A binder for this site on the ribonuclease VapC had to cover small hydrophobic patches set among charged side chains, most of them acidic. Burying nonpolar surface generally helps association, but polar groups stripped of water along the way need new partners.

Target sequence: MILDTSFVEDVSRADEDALAKADALAETGTPERLSAMTLYELYWGVGYVDRSQAERDVVDSVLETKEIYPVTPEIARKAGRIAGTIASDGRPLDDPGDGIIGATGVVHDEPVLTRNVDHFERIPGLEIDSY

Starting design, a 90-residue minibinder: SILKMALKQAEKMKNPKIKELMFELYEIAAKSEAAGGAKGLSDEDKKTFDEKVDELTAIIENLEPSTPEEKQQKADGEVVLRMLIHVGRR

This is the structural model for those sequences.
Amino acid sequence: MILDTSFVEDVSRADEDALAKADALAETGTPERLSAMTLYELYWGVGYVDRSQAERDVVDSVLETKEIYPVTPEIARKAGRIAGTIASDGRPLDDPGDGIIGATGVVHDEPVLTRNVDHFERIPGLEIDSY
Amino acid sequence: SILKMALKQAEKMKNPKIKELMFELYEIAAKSEAAGGAKGLSDEDKKTFDEKVDELTAIIENLEPSTPEEKQQKADGEVVLRMLIHVGRR
């Protein structure tokens, strides 16, 4: 299971649905992973949105306990092709990070857990989970 | 764990009444977690938990922060309270 940026942010704000989903994943022993792109996006948010110390500490705690998938050349090439194909079909992805996170899910054959299903649903071969 | 995150953040609260209530809620939430969920709590513990939640909620809602630090402490308090409620009632 690849946790996207929206899920980690919702956990950091104690969102009720996100906390319930976190408990469900822990109970089933589902492996929880992050893309290195999510690491970038979380700390971009720390820099831009003067986050509380409590929220920063939660983000750090999640990152310390989860395996991180690197953005490899294979993932970057696949993300670029997916995003370019989607853009040529009419509307580009609004966030290039979603293309990288989605391509990570495709390469590793793992679903992406997200609040923003519509951000990932155009990515072919990606399984999506939500909360 | 969510409980460990809540305790760590409660220790950083500067308002002594808010901190005291958070530790009291933490103690009952820890009992709930150890019992496999809130259904394992006594009726007395459930009542005490709900009363402390109401008291802490009222204190946080009535804060009038004016400095950036005070605004941050209120926001942190709201996050910790939601975490304690989650663990204590699941």

All structures and binding outcomes here were computational predictions, with nothing measured experimentally. The starting design met the target mainly through the binder's first and fourth helices. At each step, a script mutated the incumbent, the best design up to that point.

## Step 1: Position 79

Mutating V to L at position 79 left predicted affinity essentially unchanged. On the binder's fourth helix, V79 had rested against target R13, and leucine also reached target A14, A54 and E55. The wider contact brought no evident benefit, and valine was retained.

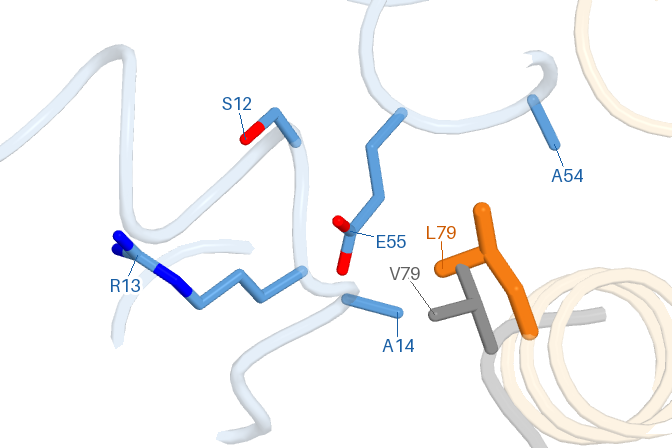
V to L at position 79 near target R13, A14, A54 and E55, with the old side chain gray, the new one orange and target residues blue. These views use one predicted model apiece and draw its polar contacts as dashes; some don't hold up in repeat predictions, and the text doesn't count them.

## Step 2: Position 5

Changing M to G at position 5 gave a poorer predicted binder. M5, in the binder's first helix, had covered target V58, and the mutant could not be placed reliably. Glycine removed a hydrophobic side chain and may also have loosened the helix. Methionine stayed.

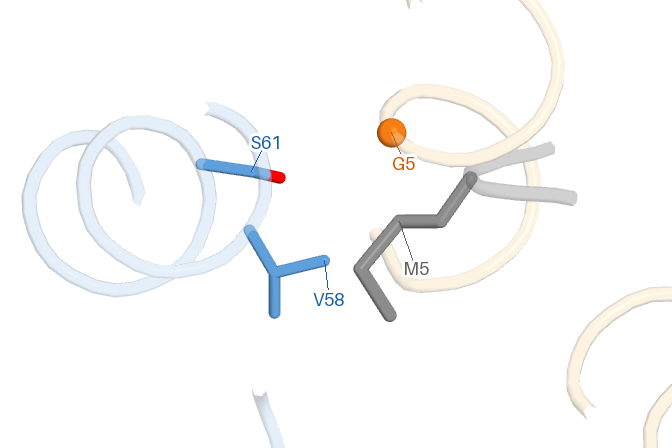
M to G at position 5, with target V58 and S61.

## Step 3: Positions 86 and 90

Together, H to V at position 86 and R to N at position 90 caused a large predicted loss and were discarded. The binder's fourth-helix H86 had touched target L19 and hydrogen-bonded to target D23, while its terminal R90 formed a salt bridge with the same aspartate. No dependable arrangement emerged for the mutant, plausibly because that carboxylate lost both partners.

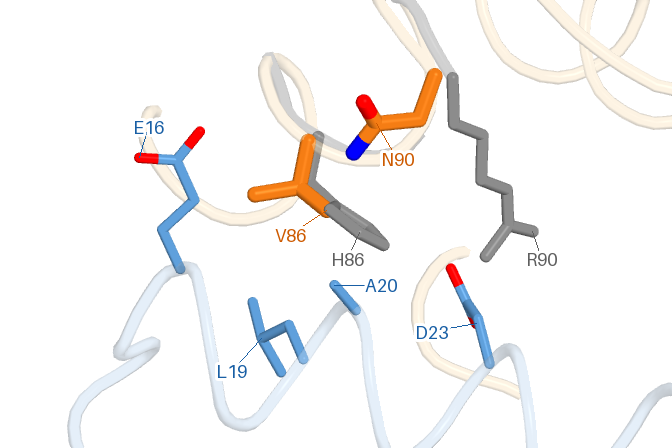
H to V at position 86 and R to N at position 90, beside target L19, A20 and D23.

## Step 4: Position 79

The mutation V to H at position 79 was strongly disfavored by the calculation. Valine had contacted target R13, whereas histidine left the binding mode uncertain. A bulkier, polar ring probably fitted this space badly, and the incumbent stood.

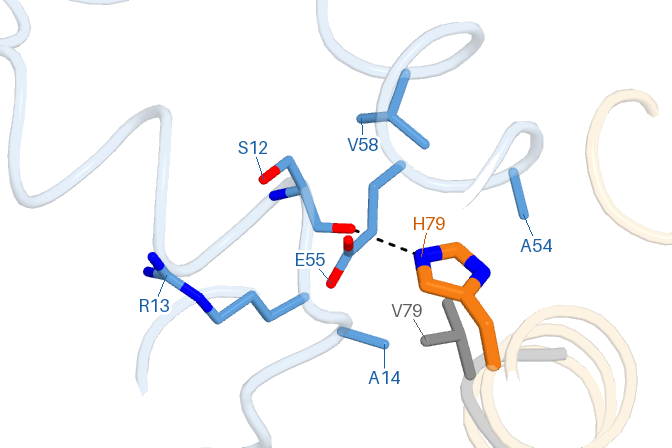
V to H at position 79, among target R13, A14, A54 and E55.

## Step 5: Position 82

With R to W at position 82, predicted affinity was much lower. The binder's R82 had donated a hydrogen bond from the fourth helix to the backbone of target R13. Rigid tryptophan presumably could not mimic that long, flexible donor, although the mutant complex was too uncertain to show this. Arginine was kept.

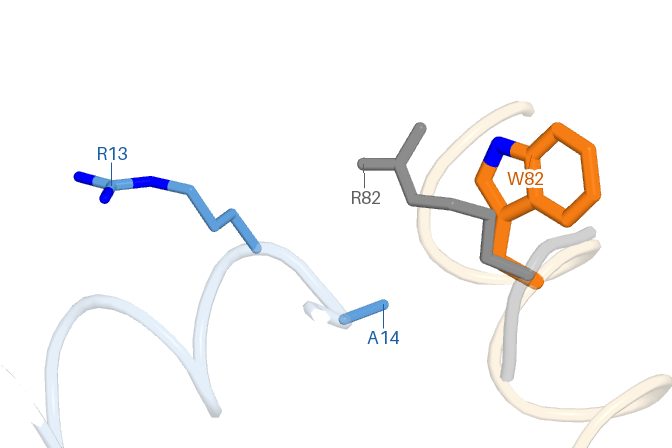
R to W at position 82, next to target R13 and A14.

## Step 6: Positions 2 and 86

Combining I to K at position 2 with H to D at position 86 produced a far poorer predicted binder, which was dropped. Both original residues had touched target L19, and the histidine had also bonded to target D23. The mutant had no well-defined placement. Charge beside the leucine or repulsion between aspartates could have contributed, but the effects were not separated.

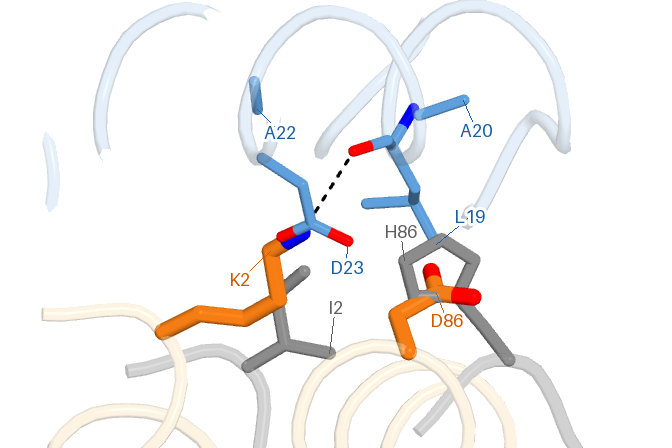
I to K at position 2 and H to D at position 86, with target L19 and D23.

## Step 7: Position 79

After V to I at position 79, the modelled interface improved. Isoleucine kept the contact with target R13 and added target A54 and E55. Leucine had reached these too, so the advantage probably lay in shape: isoleucine added a carbon while preserving valine's branching near the backbone. This design became the incumbent.

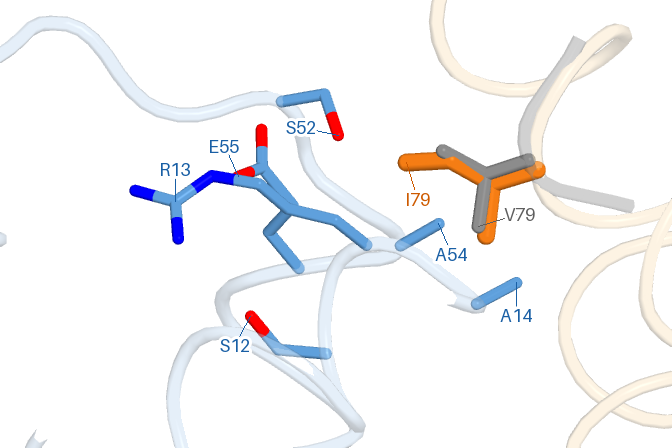
V to I at position 79, amid target R13, A54 and E55.

## Step 8: Position 76

Mutating D to N at position 76 lowered predicted affinity. In the incumbent, fourth-helix D76 hydrogen-bonded to target S52 and the backbone of target Q53 and A54. Asparagine preserved those bonds but lost the packing against Q53. A negative charge may have better suited the backbone amides at the start of this target helix. The mutation was not adopted at this step.

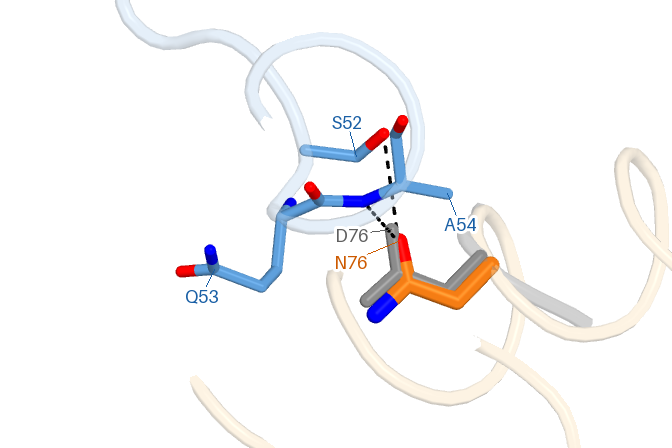
D to N at position 76, facing target S52, Q53 and A54.

## Step 9: Position 72

The change of Q to E at position 72 brought a predicted gain and was carried forward. This fourth-helix glutamine had simply lain against target S52. Glutamate added packing and a backbone hydrogen bond with target Q53, plus a salt bridge to target R56, suggesting that a carboxylate complemented this end of the target helix.

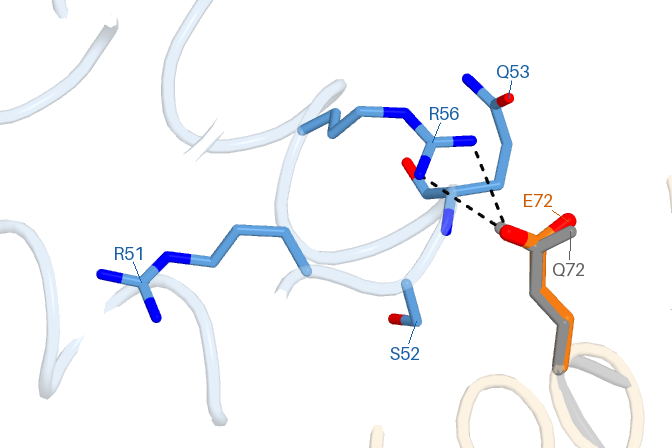
Q to E at position 72, with target S52, Q53 and R56.

## Step 10: Positions 83 and 86

On pairing M to K at position 83 with H to W at position 86, the modelled interface deteriorated sharply. The fourth-helix methionine had contacted target A14, and the histidine target L19 and D23, but the new contacts could not be assigned. A buried charge, an oversized ring or both may have been responsible. Neither mutation was kept.

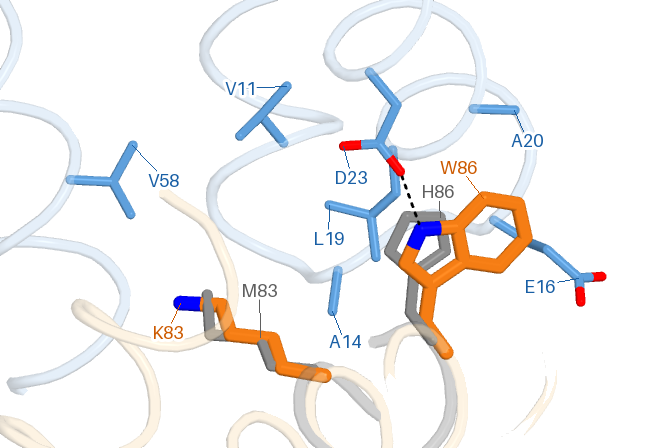
M to K at position 83 and H to W at position 86, near target A14, L19, D23 and V58.

## Step 11: Position 86

On its own, H to R at position 86 led to a large predicted loss. Arginine could in principle have paired with target D23, yet no credible complex resulted. Histidine was retained, its compact ring apparently better able to combine that hydrogen bond with packing against target L19.

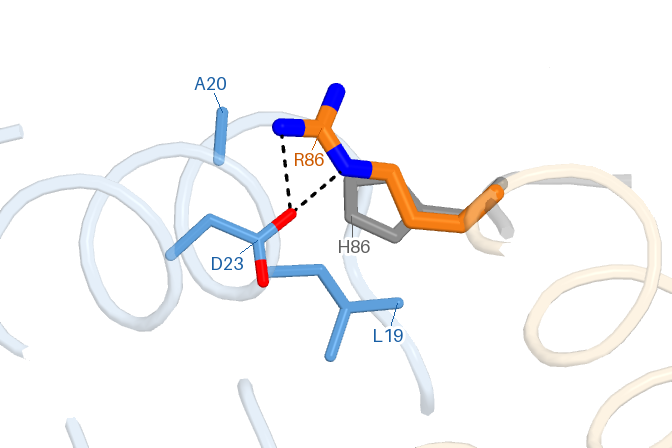
H to R at position 86, beside target L19, A20 and D23.

## Step 12: Position 79

Changing I to R at position 79 made the design a much poorer predicted binder. Isoleucine had nestled among target R13, A54 and E55, while the mutant's position was unresolved. Crowding or repulsion from target R13 likely outweighed any attraction to E55. The incumbent was unchanged.

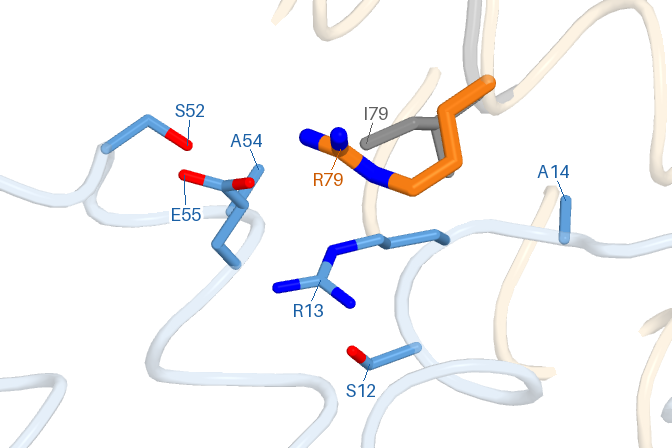
I to R at position 79, among target R13, A54 and E55.

## Step 13: Position 90

The mutation R to G at position 90 was disfavored by the calculation and set aside. Arginine's packing and salt bridge with target D23 disappeared, and glycine made no persistent contact. The ion pair thus seemed useful even at the binder's very end.

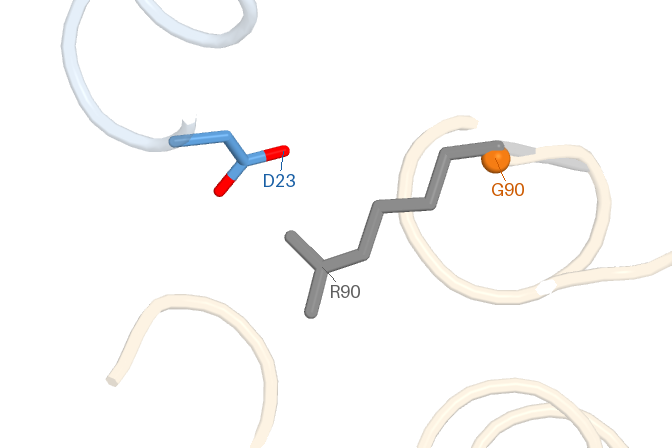
R to G at position 90, with target D23.

## Step 14: Positions 76 and 86

With D to T at position 76 and H to T at position 86, predicted affinity fell steeply. Binder T76 only grazed target A54, and binder T86 touched only target L19, so both positions lost their hydrogen bonds. Elsewhere, binder Q9 left target A54 and D57, and binder E33 approached the like-charged target D23. New packing by binder I2 and M5 evidently did not compensate, and the pair was rejected.

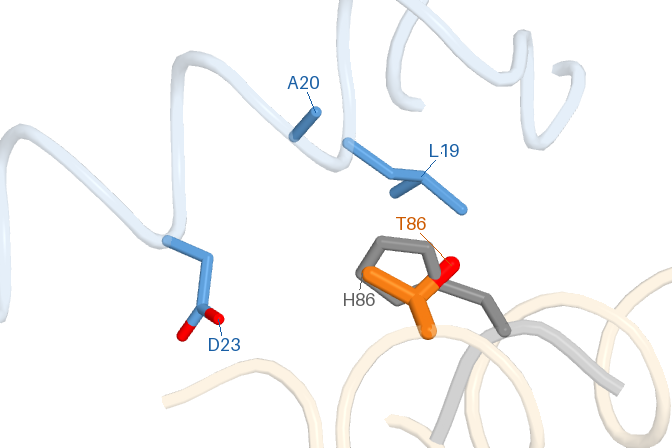
H to T at position 86, near target L19, A20 and D23.

## Step 15: Positions 13 and 76

Together, M to E at position 13 and D to N at position 76 yielded a better predicted binder, the new incumbent. Binder residue 13, in a loop, had no lasting target contact before or after. Binder N76 lost the aspartate's hydrogen bonds and merely touched target A54.

Elsewhere, binder K8 gained a salt bridge to target E64, binder M5 reached target S61, and binder E72 exchanged its salt bridge with target R56 for a hydrogen bond to the backbone of target A54. Binder Q9 lost contact with that alanine. Since asparagine alone had been disfavored in an earlier background, an indirect effect of binder E13 or a dependence on binder E72 was possible. The contacts did not settle the cause.

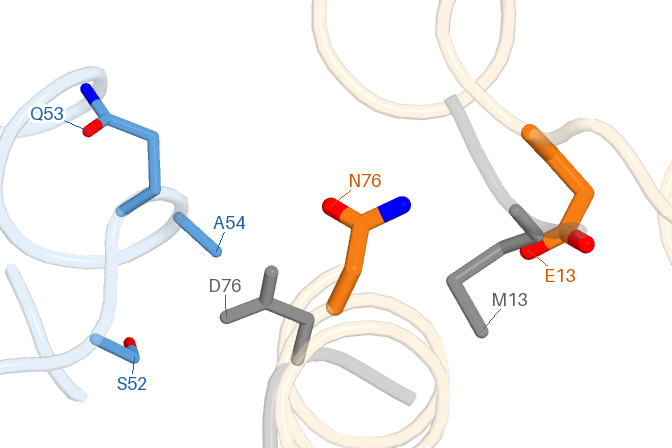
M to E at position 13 and D to N at position 76, with target S52, Q53 and A54.

## Step 16: Position 79

Following I to L at position 79, the modelled interface deteriorated. Isoleucine now contacted target A54 and E55, whereas leucine gave up E55 and picked up target R13 and A14. As the two side chains are isomers, the result again pointed to shape. Isoleucine stayed.

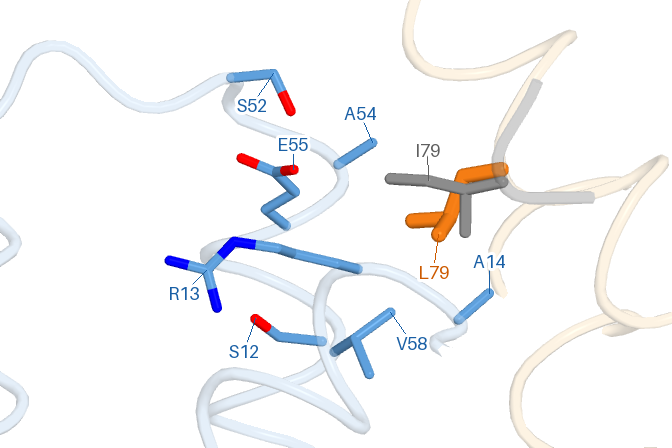
I to L at position 79, amid target R13, A14, A54 and E55.

## The resulting design and the target's preferences

The design from step 15 was the best overall, a far better predicted binder than the start, with a confidently modelled interface. It carried M to E at position 13, Q to E at position 72, D to N at position 76 and V to I at position 79.

Final sequence: SILKMALKQAEKEKNPKIKELMFELYEIAAKSEAAGGAKGLSDEDKKTFDEKVDELTAIIENLEPSTPEEKEQKANGEIVLRMLIHVGRR

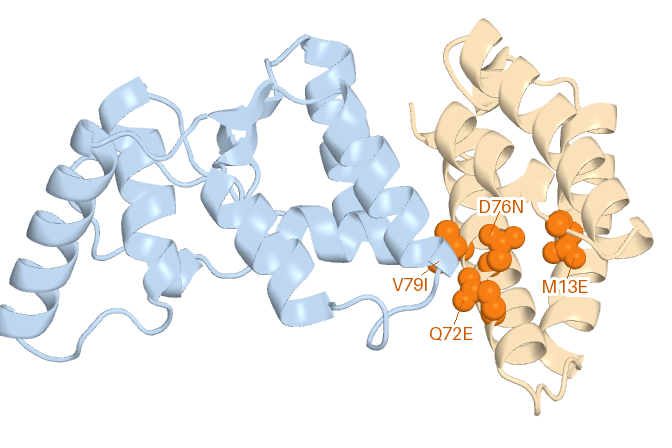
The final complex, with the target pale blue, the binder pale orange and side chains that differ from the start as orange spheres.

The predictions favored an interface carried largely by the binder's fourth helix and tail. They preferred glutamate at 72 for the backbone around target Q53, aliphatic isoleucine at 79, and arginine at 82 as a donor to the backbone of target R13. Target D23 was best served by histidine at 86 and arginine at 90. On the first helix, methionine at 5 was preferred to glycine, while binder K8 and K12 formed salt bridges with target E64 and D57 that were never tested by mutation. Nonpolar binder M83 covered target A14 and V58, though it was never varied alone. Position 76 accommodated a small polar residue, with asparagine favored only alongside binder E13 and E72.

The calculations argued against histidine or arginine at 79, tryptophan at 82, and removing the side chain at 5 or 90. Every design that replaced binder H86 suffered a large predicted loss, although only arginine was tested there in isolation.